Mutating a minibinder against a pyridoxamine 5'-phosphate oxidase domain protein

Our target is a pyridoxamine 5'-phosphate oxidase N-terminal domain-containing protein from an Actinomycetes bacterium.

Target sequence: MSDPAFDDDHRAHLARAMRSFLFANRRDGSLTGWPMTPLWRDDAYVYFNTYRSSAKARVLVRDARVGLLVVHGDRALAVTGDAQMVDQAEAAPMFPSMVRTDGFVSPDQAARTVQRLVEGKRCLFRIVARSVRWER

Starting binder sequence: METSYELHLRLAKELIKELKKYAKENGISDEITKDLIDQVNIRIDNYAFEVKEADVSKDEVIEFIDGLMEQFEIKVQKAKAKQ

This is the structural model for those sequences.
Amino acid sequence: MSDPAFDDDHRAHLARAMRSFLFANRRDGSLTGWPMTPLWRDDAYVYFNTYRSSAKARVLVRDARVGLLVVHGDRALAVTGDAQMVDQAEAAPMFPSMVRTDGFVSPDQAARTVQRLVEGKRCLFRIVARSVRWER
Amino acid sequence: METSYELHLRLAKELIKELKKYAKENGISDEITKDLIDQVNIRIDNYAFEVKEADVSKDEVIEFIDGLMEQFEIKVQKAKAKQ
């Protein structure tokens, strides 16, 4: 099994970046994209959660192929891979750690997001990276 | 009738005005104020896409905006204490 290692420099970038852009394929083959804040929790995946009813969730369930551009300072990290919706039962123990609490998220807001994940109003995705590179 | 998305855009604009006023009233530097506002704008923009594309209630939008104000105030007070 090949696992493109996120080196320490990648991990530091992922941990501090507040802005990323997720790109995916619409049914007609055209490219679409969304701004989002990535979540890194010191394992092999970049995570994000979104409303289950969102266009993002529907597009990714149909076609998991994604590009992610993670921007901080003068650097951009490009990740290519597949976005997998994490099964609810597997994801449930993870939910408390799957909300970002740095920056502008209070404990109460984090708890409400966790509740929405538990209820299935929001769903969790993880990106299984195939390639990771610094974009110039 | 105003949609949740229209409400988000309106409340976000009003929020930014209120945040700038709060920062000025508390005497933190323009550099710190810009940094905090930039962080808030990132969250506003990300949420706007979710509200536009998903079934998000007006109560959820209000909750989101109120939370940004609360966190901004906390960060301003922390920054003020360090000046």

Every structure and binding outcome here comes from prediction, and none has been measured.

1. We begin with E50->M and G67->I. This mutant is predicted to perform far worse than the reference, our best design so far, which for now is the starting binder. Binder E50 hydrogen-bonds to target T50, lies against Y51 and forms a salt bridge with R122, while binder G67 only grazes target Q109. The mutant cannot be placed reliably, so either the lost charge or the added bulk could be responsible.

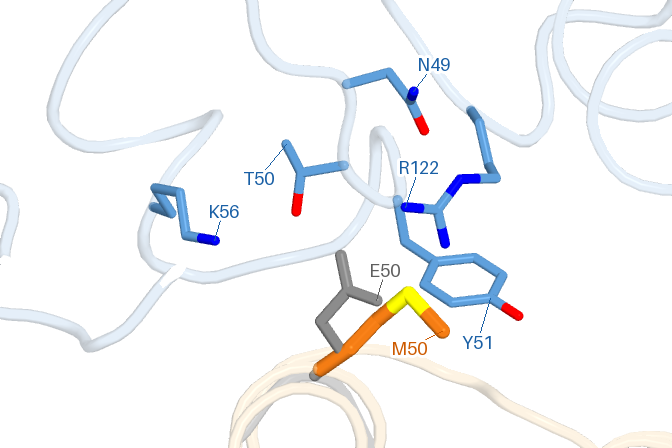
E50->M is overlaid on the reference pose near target T50, Y51 and R122, with the old side chain gray, the new one orange and target residues blue. Throughout, dashed lines are the polar contacts of just the one model drawn; the text follows the consensus of the predictions, so the two can differ.

2. After E50->Q and Q71->R, we expect a large loss in affinity. Again, no dependable binding pose emerges. Glutamine keeps the shape of glutamate but lacks the charge that pairs with target R122. That may matter, though the other mutation also replaces a side chain resting on target F104, V105 and S106.

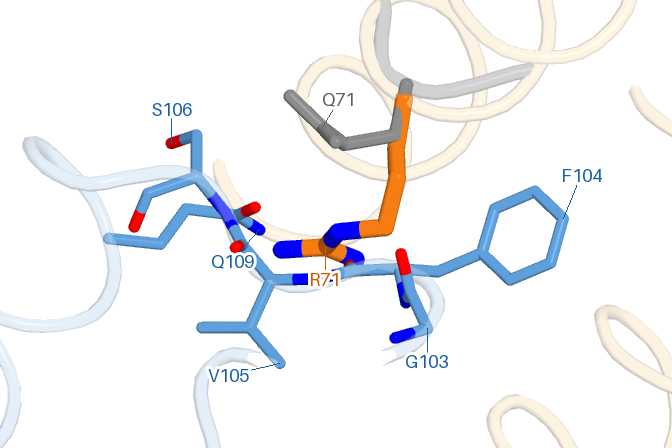
Q71->R is overlaid on the reference pose beside target F104, V105 and S106.

3. For E60->N with K75->F, the prediction is unfavorable. Binder E60 hydrogen-bonds to target Y51 and pairs with R116 and K121, whereas the short, neutral asparagine hardly reaches R116. Phenylalanine at 75 still sits against target G103 and F104 but cannot donate lysine's hydrogen bond to the G103 backbone. Both mutations give up polar contacts, which plausibly explains the decline.

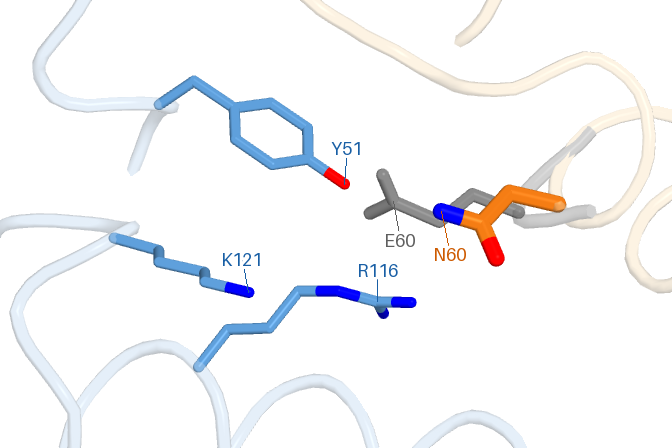
E60->N is shown with target Y51, R116 and K121.

4. With N46->R and A54->P, the modelled complex seems more loosely bound. Arginine keeps the hydrogen bond to target T37 but shifts its packing from M36 to P35. Proline, in the binder's loop, gives up alanine's contact with target Y51 and S54. Binder E50 and E53 also lose their hydrogen bonds to target T50 and W34, suggesting that this whole stretch fits less well.

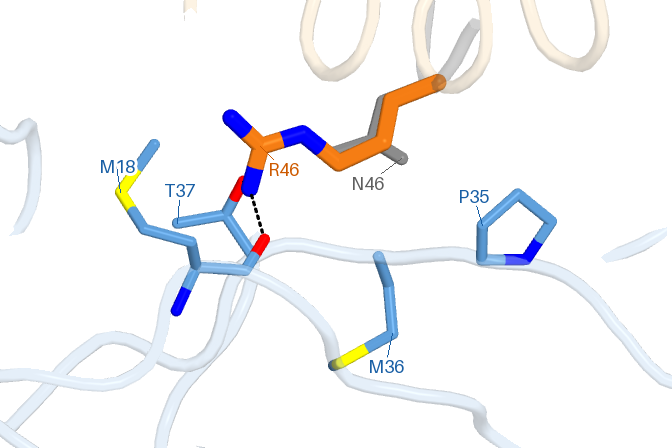
N46->R is shown with target P35, M36 and T37.

5. Relative to the reference, R43->Y with S57->T is predicted to favor complex formation. At 43, on the binder's second helix, tyrosine keeps the contact with target F104 and hydrogen-bonds to its backbone, where arginine bonds to the backbone of target D102. An aromatic ring with a polar tip seems to suit this target loop. Binder T57 only brushes target K121, but we cannot exclude a contribution from it. We carry both mutations forward in the new reference.

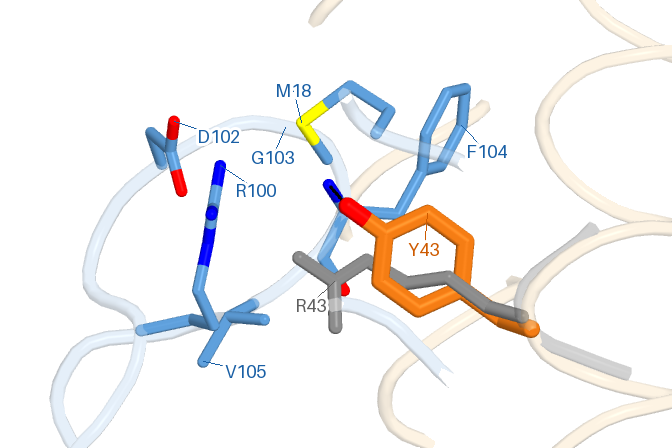
R43->Y is shown with target D102, G103, F104 and V105.

6. On this prediction, E50->I and E63->L would make binding weaker. Isoleucine still touches target Y51 but loses the hydrogen bond to T50 and the salt bridge to R122. Leucine lies against target D108 and R112, without glutamate's salt bridges to R112 and R116. Hydrophobic contact appears to be a poor substitute for charge pairing here.

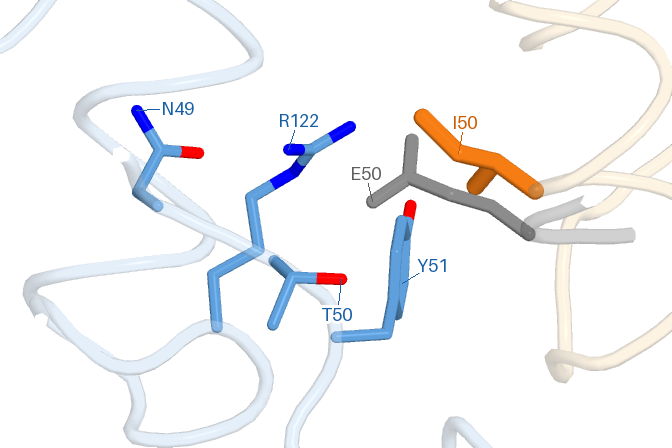
E50->I is shown with target T50, Y51 and R122.

7. The mutant carrying E50->Q and G67->L is predicted to perform far worse than the reference. Its position on the target is too uncertain for us to read new contacts. Neutralizing binder E50 removes the charge partner of target R122, and leucine may crowd the space near target Q109, but we cannot separate these effects.

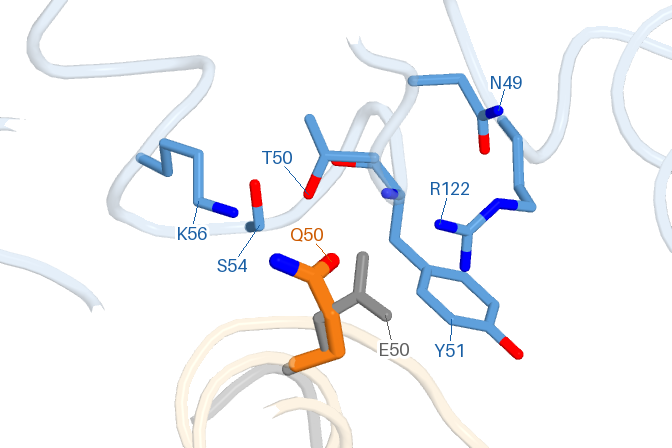
E50->Q is overlaid on the reference pose near target T50, Y51 and R122.

8. After Y47->R and E53->N, the binder is expected to lose affinity. Binder Y47 hydrogen-bonds to target Y51, whereas arginine brings a positive charge close to target R116 and R122, where it is probably repelled. Asparagine at 53 keeps a backbone hydrogen bond with target A55 but loses the packing there and the hydrogen bond to W34.

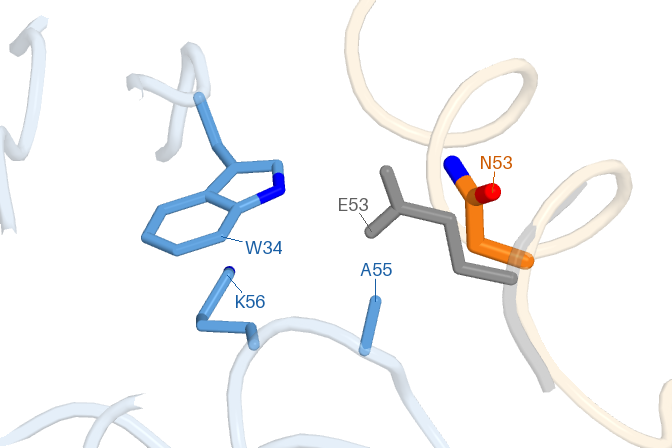
E53->N is shown with target W34, A55 and K56.

9. For Q71->M with K75->H, the computed effect is favorable. These positions on the binder's third helix keep their partners: 71 lies on target F104, V105 and S106, and 75 touches F104 and hydrogen-bonds to the G103 backbone. Methionine may suit that largely nonpolar patch better than glutamine. Elsewhere, binder Y43, Y47 and E50 gain packing against target V105, Y51 and T50, respectively. The pair shares the credit, and this mutant becomes the reference.

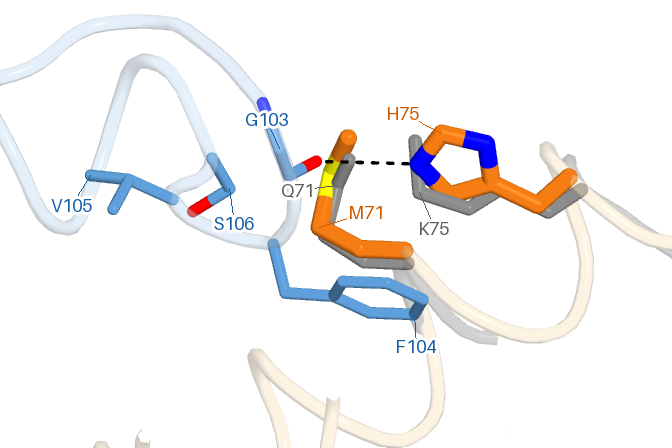
Q71->M and K75->H are shown with target G103, F104, V105 and S106.

10. With E50->R and M71->V, the predicted complex seems far more loosely bound. We have no trustworthy pose, but arginine would put a positive charge where binder E50 pairs with target R122. Valine may also be too short to cover target F104, V105 and S106 as methionine does.

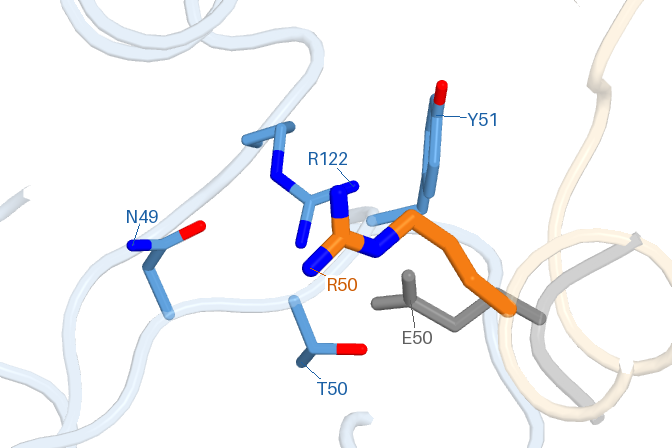
E50->R is overlaid on the reference pose near target T50, Y51 and R122.

11. Relative to the reference, N46->I with E53->M is predicted to disfavor complex formation. Isoleucine contacts target P35 and M36 but cannot make asparagine's hydrogen bond to T37. Methionine extends the packing at 53 from target A55 to W34 and K56, while binder Y47 loses its hold on target Y51. The added packing apparently does not repay these losses.

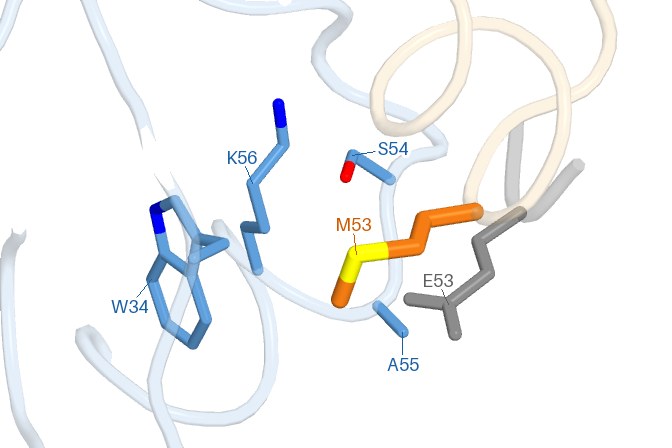
E53->M is shown with target W34, A55 and K56.

12. On this prediction, Y43->F and N46->L would weaken binding. Phenylalanine keeps the packing on target M18, F104 and V105 but has no hydroxyl to bond to the F104 backbone. Leucine touches target P35 and M36 but drops the bond to T37. Since both positions stay packed, the missing hydrogen bonds are a likely cause, though we cannot say which matters more.

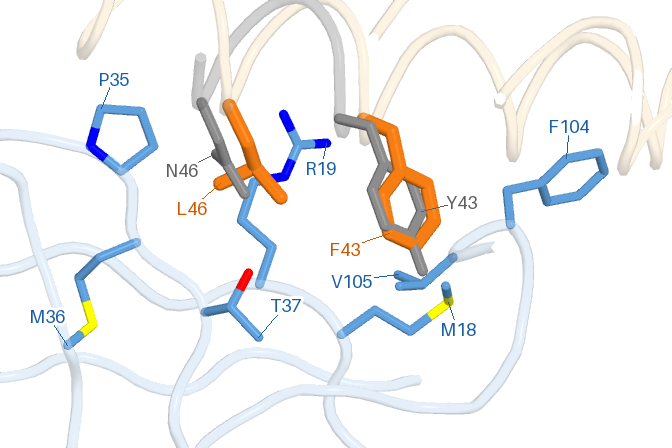
Y43->F and N46->L are shown with target M18, P35, M36, T37 and F104.

13. The mutant with N46->I and E63->Y is predicted to perform far worse than the reference. Isoleucine again forfeits the hydrogen bond to target T37. Tyrosine spreads over target D108, Q109 and R112 at the cost of the salt bridges to R112 and R116, and binder Y47 parts from target Y51. As with leucine at 63, packing does not seem to replace the charge.

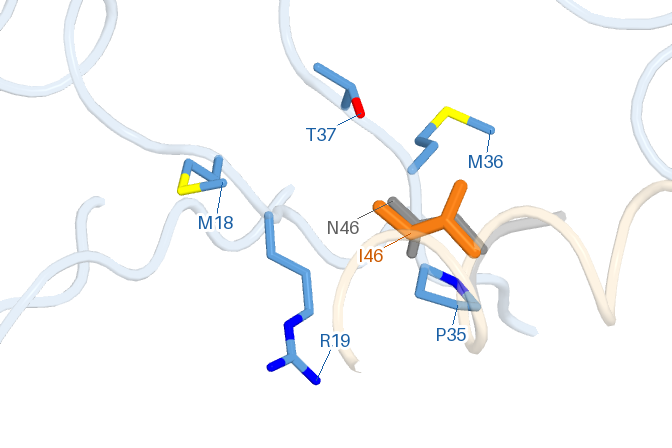
N46->I is shown with target P35, M36 and T37.

14. After L36->Q and Q39->K, we expect a gain in affinity. Glutamine at 36 largely lets go of target F104, while lysine at 39 keeps its F104 contact and also reaches target M18, perhaps through its long aliphatic stem. Binder Y43, L68 and H75 gain contacts with target G103, F104 and D102, respectively, but others disappear, including that of binder F72 with target F104. These mixed changes do not clearly explain the gain. Both mutations join the reference.

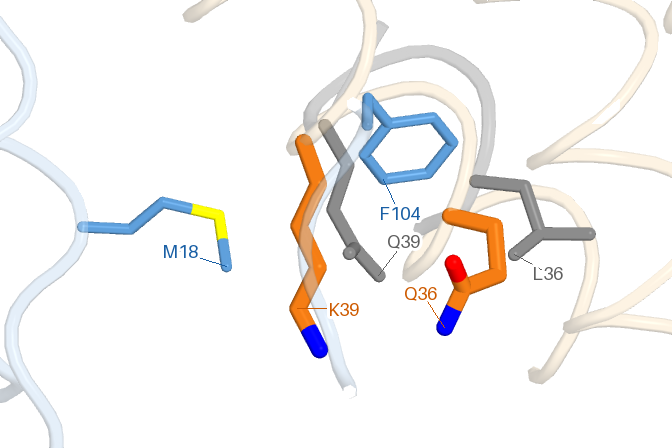
L36->Q and Q39->K are shown with target M18 and F104.

15. For Q36->S with I42->V, the prediction is strongly unfavorable. Position 36 only skims target F104 either way. Binder I42, however, rests on target M18 and R19, which the smaller valine scarcely reaches, and binder N46 loses its bond to the backbone of target M36. The shortening at 42 is the likelier cause, although it is not tested alone.

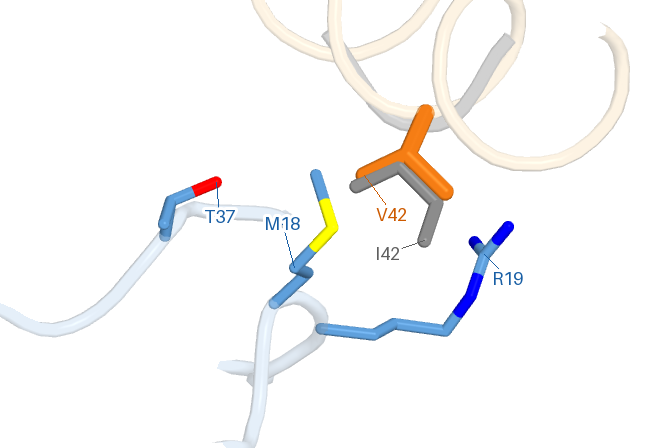
I42->V is shown with target M18, R19 and T37.

16. With E53->I and E60->L, the modelled complex seems much more loosely bound. In the reference, binder E53 hydrogen-bonds to target W34, and binder E60 bonds to target Y51 and pairs with R116 and K121. The mutant has no well-defined placement, but neither hydrocarbon side chain could supply those interactions.

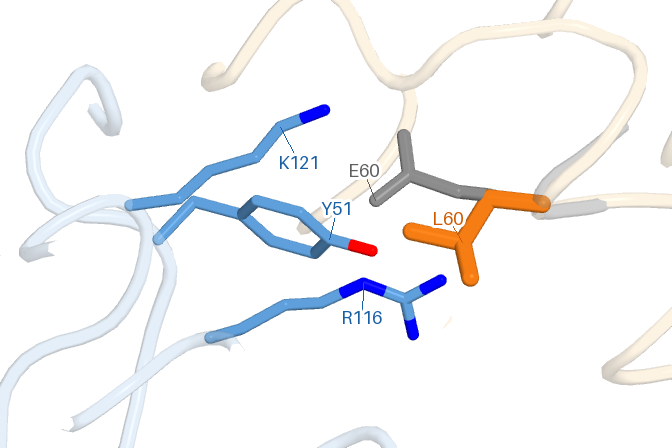
E60->L is overlaid on the reference pose near target Y51, R116 and K121.

17. Relative to the reference, Q36->I with E53->N is computed to disfavor complex formation. Isoleucine restores packing from position 36 onto target F104. Asparagine gives up glutamate's contacts with target W34 and A55 and instead bonds through its backbone to target R58. Neither new contact appears to make up for losing the glutamate.

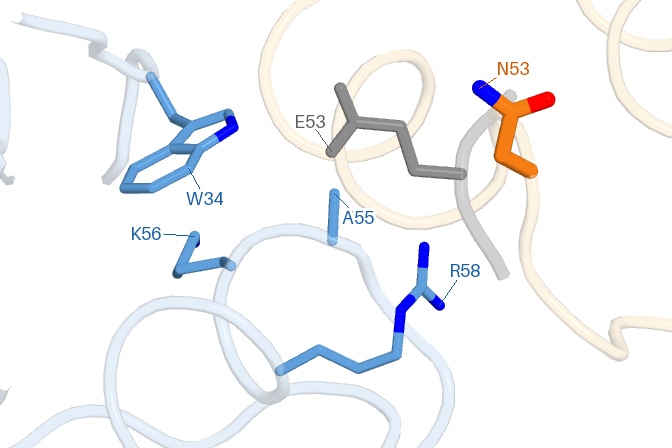
E53->N is shown with target W34, A55 and R58.

18. On this prediction, A54->G and E60->Q would make binding much weaker. Without a reliable pose, we can only reason from the old contacts. Glycine removes the methyl group that sits against target Y51 and S54 and may loosen the binder's loop, while glutamine cannot form salt bridges with target R116 and K121.

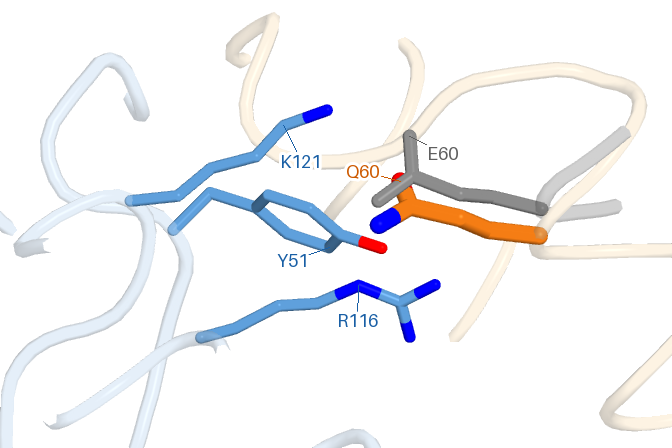
E60->Q is overlaid on the reference pose near target Y51, R116 and K121.

19. The mutant with E53->Q and A54->N is predicted to perform far worse than the reference. Glutamine merely grazes target W34, losing the hydrogen bond there and the contact with A55. Asparagine still touches target Y51 but leaves S54. Binder Y47 also loses its hold on target Y51, so the disturbance seems to spread beyond the mutated positions.

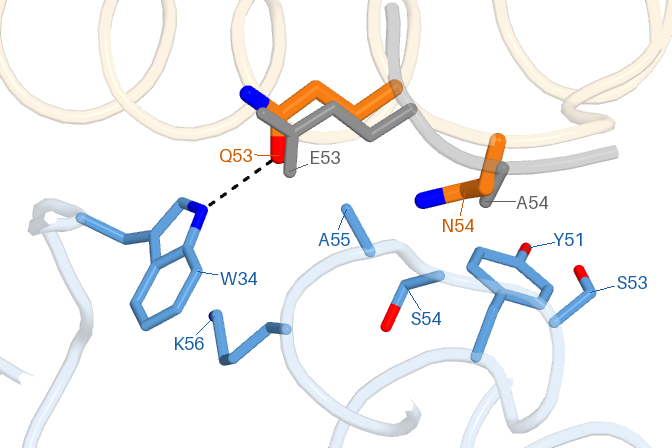
E53->Q and A54->N are shown with target W34, Y51, S54 and A55.

The best design overall is mutant 14, which carries L36->Q, Q39->K, R43->Y, S57->T, Q71->M and K75->H. It is predicted to bind far better than the starting binder, and its interface is modelled with confidence.

Final binder sequence: METSYELHLRLAKELIKELKKYAKENGISDEITKDQIDKVNIYIDNYAFEVKEADVTKDEVIEFIDGLMEMFEIHVQKAKAKQ

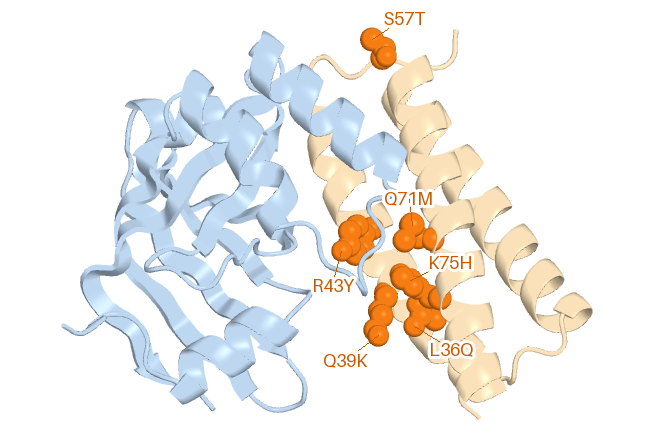
The whole final complex is shown with the target pale blue, the binder pale orange and the side chains that differ from the start as orange spheres.

So what does this target want? Our mutations all come in pairs, so the preferences at single positions are inferences. Around target Y51 and the nearby basic residues, the predictions favor keeping glutamates: binder E50 for target R122, binder E60 for target R116 and K121, and binder E63 for target R112 and R116. They also favor hydrogen-bonding side chains at binder N46, Y47 and E53, facing target T37, Y51 and W34, and a small alanine at binder position 54.

Around target F104 and M18, they favor side chains that offer packing surface, with hydrogen-bond donors for the backbone of the F104 loop. On the binder, that means tyrosine at 43, histidine at 75, methionine at 71, a long lysine at 39 and the full reach of isoleucine at 42. The predictions argue against neutralizing the interface glutamates, placing positive charge near target R116 and R122, shortening binder I42, or trading these hydrogen bonds and salt bridges for hydrophobic bulk.